Mutating a helical minibinder against an HMA domain

The target was a heavy-metal-associated (HMA) domain protein from Alicyclobacillaceae. The site lay where two of its helices meet their adjoining loops, around a pair of cysteines. The binder was a helical protein of 85 residues.

Target sequence: MAEMTVKVLGMTCDHCKRAVEQALQALPGVSKAQANVAAGLATIEFTKQLSEEAVKVAIEDAGYDWGGKA

Starting binder: GKSLDEILDEALREIKRHPEKSIRRVLIKKLLAFLREKGVSDYEFEEVLEKYQDELMSKDYEKAKKVIEKVREDLREVIEEAAAR

One side of the site ran from target T12 to R18, including C13, H15 and C16, and faced mainly the binder's helix 3. The other, from target E60 to D65, was rich in acidic residues and faced mainly helix 2 and the loop before it. Each design was compared with the template, meaning the best design up to that point. All structures and binding outcomes here were computational predictions, and none was measured.

1. S to T at position 22 was predicted to improve binding. In the loop before helix 2, the binder's S22 had rested against target D61 and hydrogen bonded to its backbone. Threonine kept both interactions, and binder R25 gained contact with target G63. The added methyl group may have steadied the loop while preserving the hydroxyl. This design became the template.

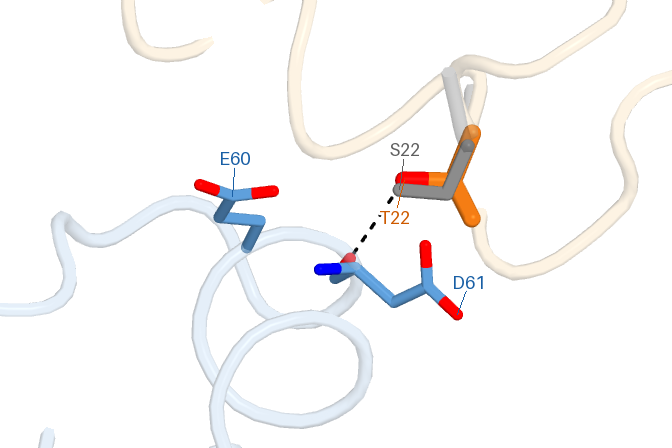
S to T at position 22 near target E60 and D61, with the old side chain gray, the new one orange and target residues blue, as in all the close-ups. The close-ups each come from a single predicted structure, whose polar contacts are dashed; the text counts only contacts that most of the models share.

2. E to Q at position 47 left predicted binding unchanged. On helix 3, the binder's E47 had only grazed target H15, and glutamine made no lasting contact. The negative charge at this peripheral position apparently contributed little. The template kept E47.

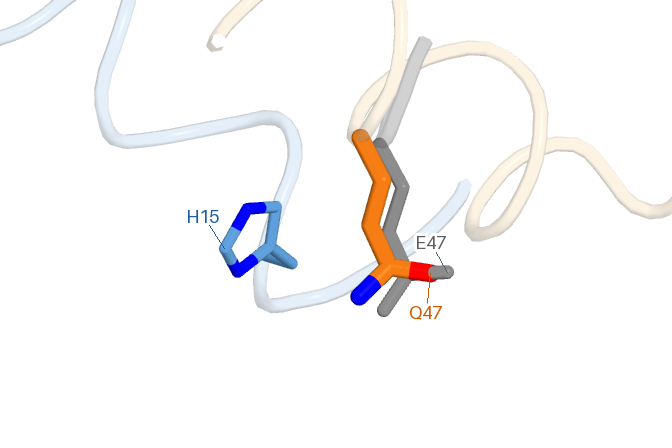
E to Q at position 47, with target H15.

3. With E to G at position 46 and E to I at position 50, computed binding went down sharply. Both sites were on the binder's helix 3, where E46 had lain against target H15 and C16, while E50 had hydrogen bonded to H15 and formed a salt bridge with target R18. The variant could not be placed reliably on the target, so its contacts were unknown. Glycine removes a side chain and tends to loosen a helix, and isoleucine cannot make polar bonds through its side chain, but their effects could not be separated. Both were dropped.

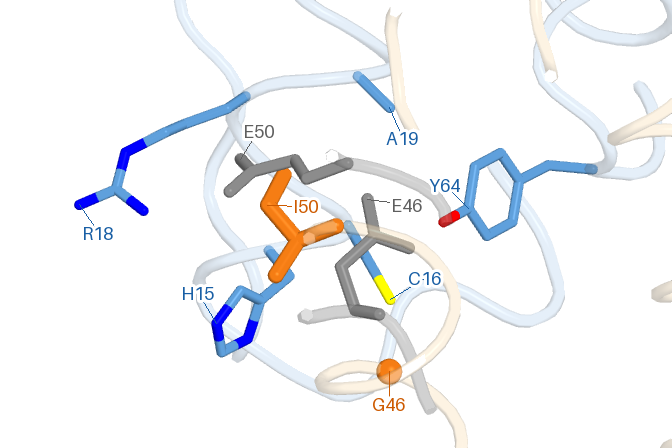
E to G at position 46 and E to I at position 50, with target H15, C16, R18, A19 and Y64.

4. R to P at position 24 was predicted to be strongly deleterious. From helix 2, the binder's R24 had touched target A62 and hydrogen bonded to both the A62 backbone and target Y64. No dependable binding geometry emerged for the variant. Proline lacks arginine's reach and hydrogen bond donors, which probably mattered, and it may also have disturbed the helix. R24 stayed.

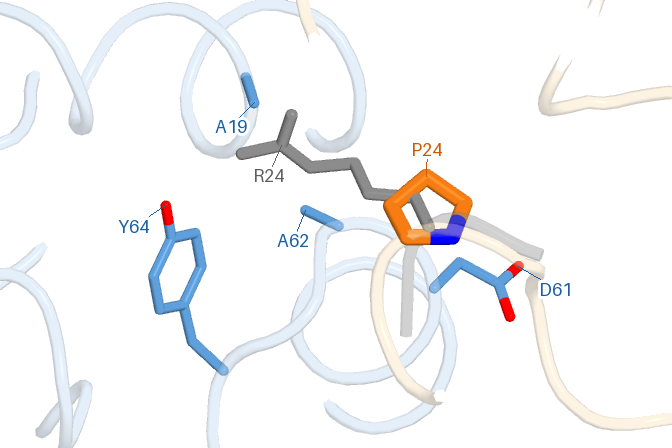
R to P at position 24, laid onto the template's pose, with target A19, D61, A62 and Y64.

5. E to Q at position 46 was expected to give a much weaker binder. Glutamine retained the glutamate's contacts with target H15 and C16, reached C13 and hydrogen bonded to Y64, while binder E47 settled against H15. These contacts did not explain the loss. Since the two side chains are nearly the same size, the negative charge was probably important here. The mutation was discarded.

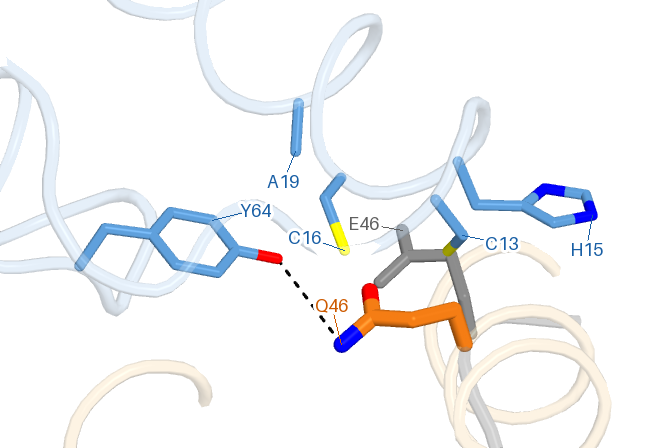
E to Q at position 46, with target C13, H15, C16, A19 and Y64.

6. After E to V at position 50, predicted binding was reduced. Valine still touched target R18, but the glutamate's salt bridge was gone, as were its hydrogen bond and contact with target H15. A short, nonpolar side chain seemed a poor partner for this polar, positively charged patch. The template kept E50.

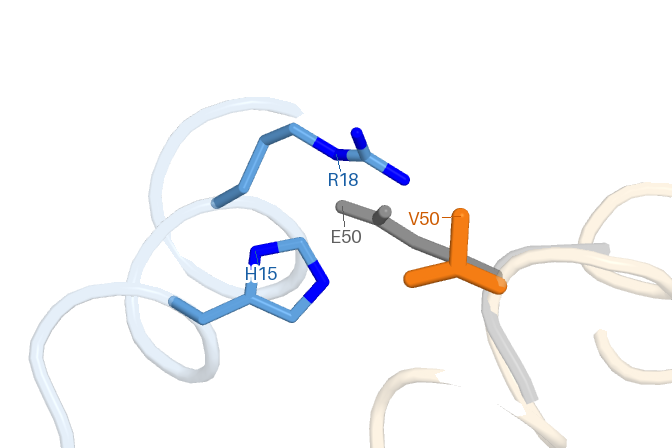
E to V at position 50, with target H15 and R18.

7. Y to K at position 43, together with V to A at position 78, was predicted to be neutral. On helix 3, lysine leaned on target H15 as tyrosine had, and binder E47 also came against H15. Position 78, on helix 4, had no persistent contact with the target before or after. An aromatic ring at position 43 appeared dispensable, although the paired mutations could have masked each other. Neither was kept.

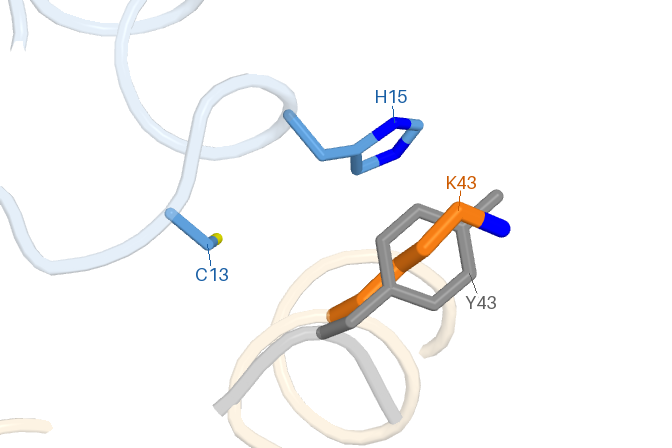
Y to K at position 43, with target C13 and H15.

8. E to D at both positions 46 and 47 was predicted to impair binding severely. The binder's D46 still met target H15 but no longer reached C16, and D47 remained at the fringe of H15. Elsewhere, binder I28 lost contact with target G63, and binder E50 lost its hydrogen bond to H15. Charge was conserved, so shorter reach or aspartate's lower helix propensity may have been responsible, though neither mutation was tested alone. Both were set aside.

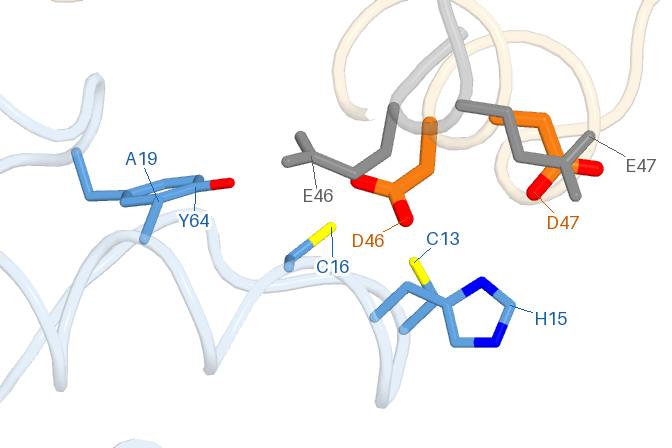
E to D at positions 46 and 47, with target C13, H15, C16, A19 and Y64.

9. Computed binding held level with Y to F at position 43. Phenylalanine sat against target H15 just as tyrosine had. The tyrosine hydroxyl had made no hydrogen bond to the target, which probably explained why removing it mattered so little. The template was unchanged.

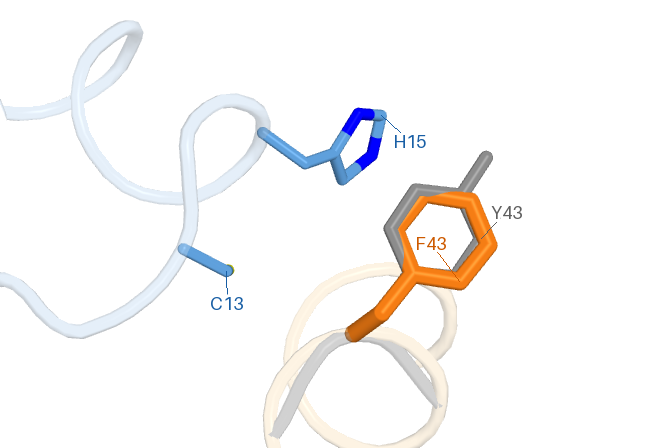
Y to F at position 43, with target C13 and H15.

10. D to L at position 42 greatly reduced predicted binding. On helix 3, leucine traded the aspartate's hydrogen bond to target T12 for nonpolar contact with C13 and C16. Binder E46 and Q53 gained hydrogen bonds to target Y64 and Q22, respectively, and binder E47 met H15, while binder R25 left G63. The new contacts apparently could not replace a small, acidic hydrogen bond acceptor beside the cysteine loop. D42 was retained.

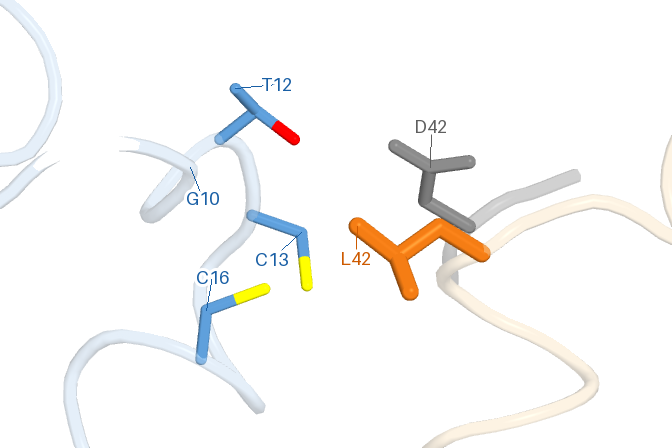
D to L at position 42, with target G10, T12, C13 and C16.

11. Y to E at position 43 was predicted to be beneficial. Where tyrosine had simply rested on target H15, glutamate hydrogen bonded to it and also touched C13. Binder E47 moved into contact with H15 as well. Lysine and phenylalanine had offered only packing here, so the gain plausibly came from giving the histidine an acidic partner. This design became the template, carrying T22 and E43.

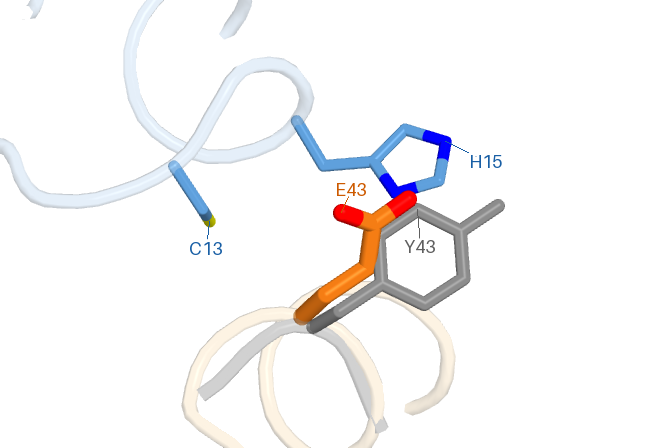
Y to E at position 43, with target C13 and H15.

12. L to I at position 32 made no appreciable difference to computed binding. Neither side chain at this helix 2 position engaged the target consistently, and exchanging similar hydrophobic residues probably left the fold much as it was. L32 remained.

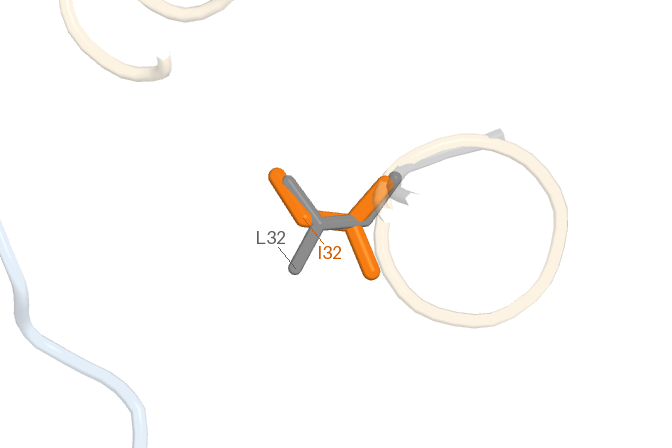
L to I at position 32, with no target residue close enough to be drawn.

13. R to S at position 25 sent computed binding down steeply. On helix 2, the binder's R25 had formed a salt bridge with target E60 and lain against E60 and G63. Serine only skimmed E60, D61 and G63, although binder E43 gained a hydrogen bond to the backbone of target D14. This acidic edge seemed to need a long, positive side chain. The mutation was not kept.

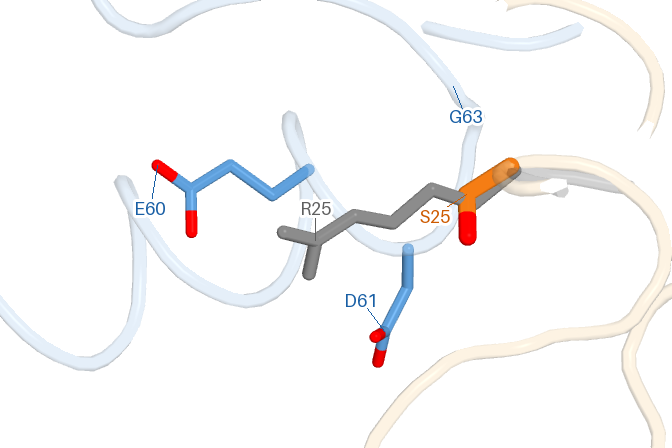
R to S at position 25, with target E60, D61 and G63.

14. E to N at position 46 was predicted to impair binding. Glutamate had lain against target H15 and C16, whereas asparagine touched C13 and C16 and hydrogen bonded to the H15 backbone. Binder E47 lost its contact with H15. Taken with the glutamine and aspartate designs, this suggested that both charge and length mattered, though the contacts did not show why asparagine cost less than glutamine. E46 stayed.

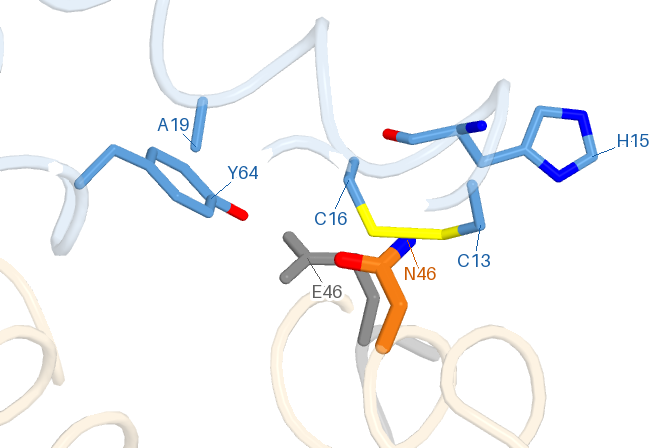
E to N at position 46, with target C13, H15, C16, A19 and Y64.

15. With R to G at position 25, the design was expected to be a far weaker binder. No trustworthy model of the complex was obtained. Like serine, glycine could not supply the arginine's salt bridge to target E60, the likeliest shared cause, and it may also have made helix 2 more flexible. The template kept R25.

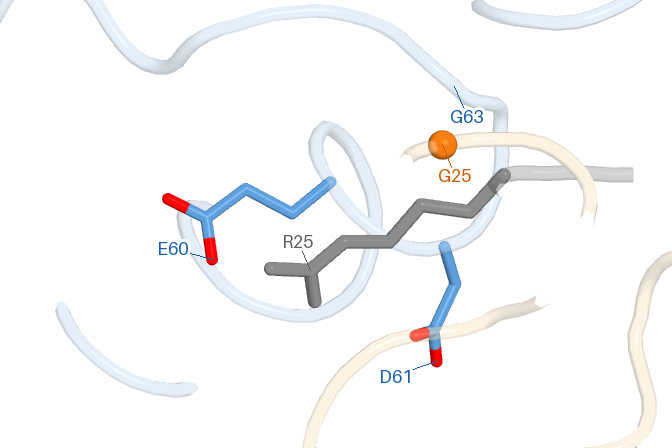
R to G at position 25, with target E60, D61 and G63.

16. With I to R at position 28 and E to I at position 47, predicted binding was improved. On helix 2, arginine kept the isoleucine's contacts with target G63 and Y64, adding hydrogen bonds to Y64 and to the backbones of target G10 and G63. I47 lay against target H15, as glutamate had. Binder R25 shifted from G63 to D61, and binder E43 bonded to the D14 backbone. Binder R24 lost its hydrogen bond to Y64, and binder K59 its salt bridge with D61. Arginine suits exposed backbone carbonyls and offered a plausible explanation, but the gain could be credited only to the pair. Both mutations joined T22 and E43 in the new template.

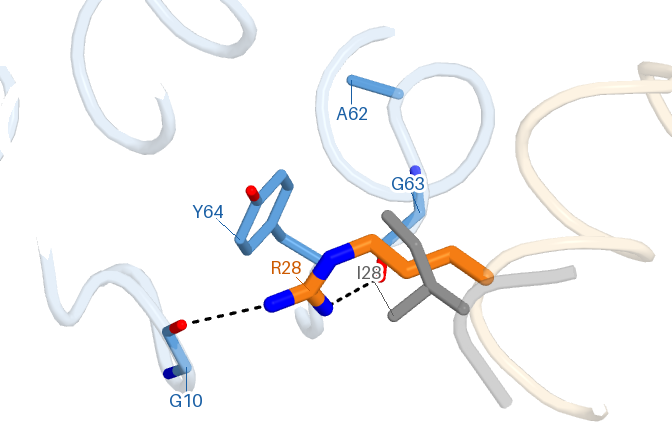
I to R at position 28, with target G10, A62, G63 and Y64.

17. R to V at position 24 was predicted to be highly deleterious. Valine still touched target A62 but could not hydrogen bond to its backbone. Binder R28 took up that bond while releasing target G10, and binder R25 and E43 lost contact with target D61 and C13, respectively. A hydrogen bond from binder Q53 to target Q22 and the restored salt bridge from binder K59 to D61 did not compensate. As with proline, the result pointed to a need for a long hydrogen bond donor. R24 was retained.

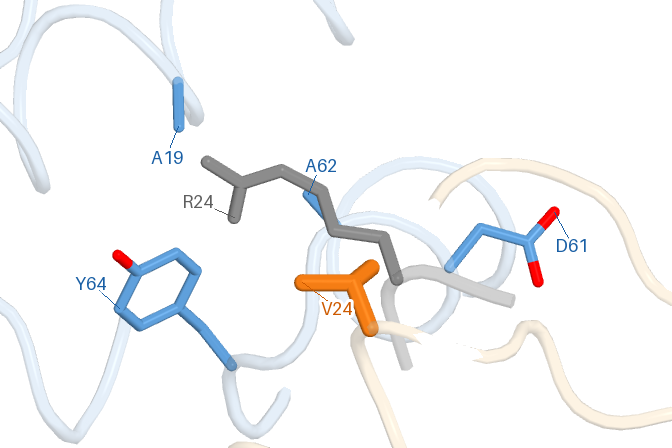
R to V at position 24, with target A19, D61, A62 and Y64.

18. Computed binding went down with K to L at position 29 and R to Q at position 36. The binder's K29, on helix 2, had formed a salt bridge with target D65, and R36 had brushed target T12. Neither replacement held a contact. Binder R25 also left target D61, and binder R28 and E43 lost their backbone hydrogen bonds to target G10 and D14, respectively. The missing salt bridge was a likely contributor, but it was not tested separately. Both mutations were dropped.

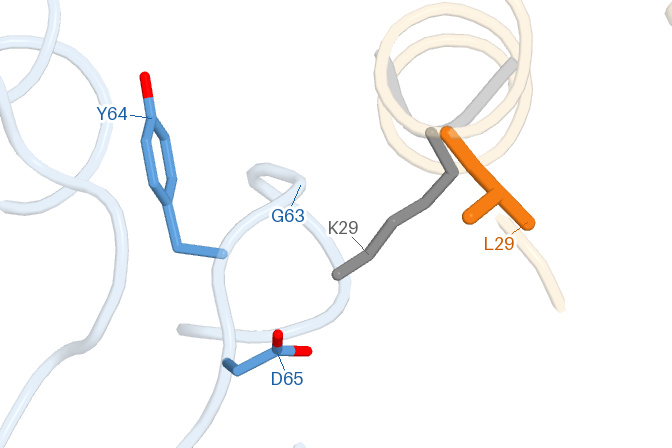
K to L at position 29, with target G63, Y64 and D65.

19. R to E at position 28, combined with E to A at position 43, was predicted to impair binding drastically. The binder's R28 had hydrogen bonded to target G10, G63 and Y64, and its E43 to target D14 and H15. The variant's placement was too uncertain to assign contacts. Glutamate cannot ordinarily donate hydrogen bonds to carbonyls and may have been repelled by the acidic patch, while alanine removed the polar group beside H15. Either or both could have caused the loss, and the template stood.

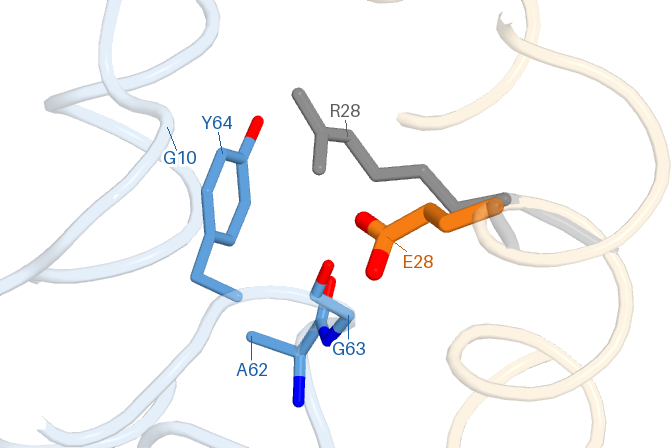
R to E at position 28, laid onto the template's pose, with target G10, A62, G63 and Y64.

The best overall was design 16, which carried S to T at position 22, I to R at position 28, Y to E at position 43 and E to I at position 47. It was expected to be a much stronger binder than the starting design, and its interface was modelled with confidence.

Final binder: GKSLDEILDEALREIKRHPEKTIRRVLRKKLLAFLREKGVSDEEFEIVLEKYQDELMSKDYEKAKKVIEKVREDLREVIEEAAAR

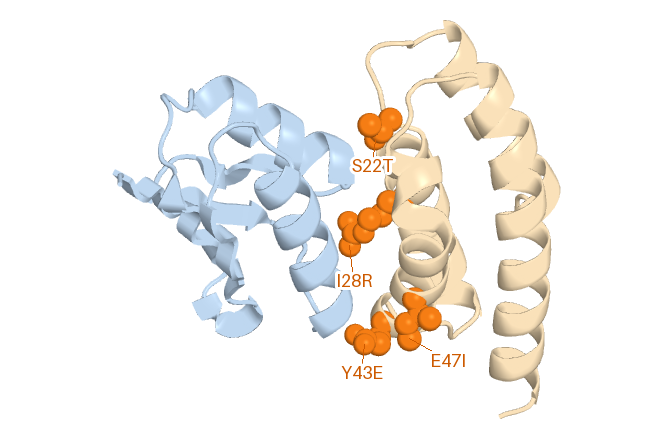
The whole final complex, with the target pale blue, the binder pale orange and the side chains that differ from the start shown as orange spheres.

The predictions favored a binder with two chemically distinct faces. Toward the target's E60 to D65 stretch, they favored long, positive side chains on helix 2: R24 for the A62 backbone and R25 for E60. R28, reaching G10, G63 and Y64, and K29, paired with D65, fitted this pattern, though both were tested only alongside other mutations. In the preceding loop, threonine at position 22 was preferred to serine against target D61.

Toward the cysteine loop and H15, the predictions favored acidic side chains on helix 3: D42 for target T12, E43 for H15, E46 for H15 and C16, and E50 for H15 and R18. Position 47 was more permissive, accommodating glutamine or isoleucine, and the mutations at positions 32 and 78, away from the target, appeared to matter little.

The changes to avoid, by these predictions, were shortening the arginines at positions 24 and 25, putting hydrophobic residues in place of D42 or E50, and altering E46, even to a close relative. Extra contacts alone did not reliably raise predicted binding when they came at the cost of a well-placed charge or hydrogen bond.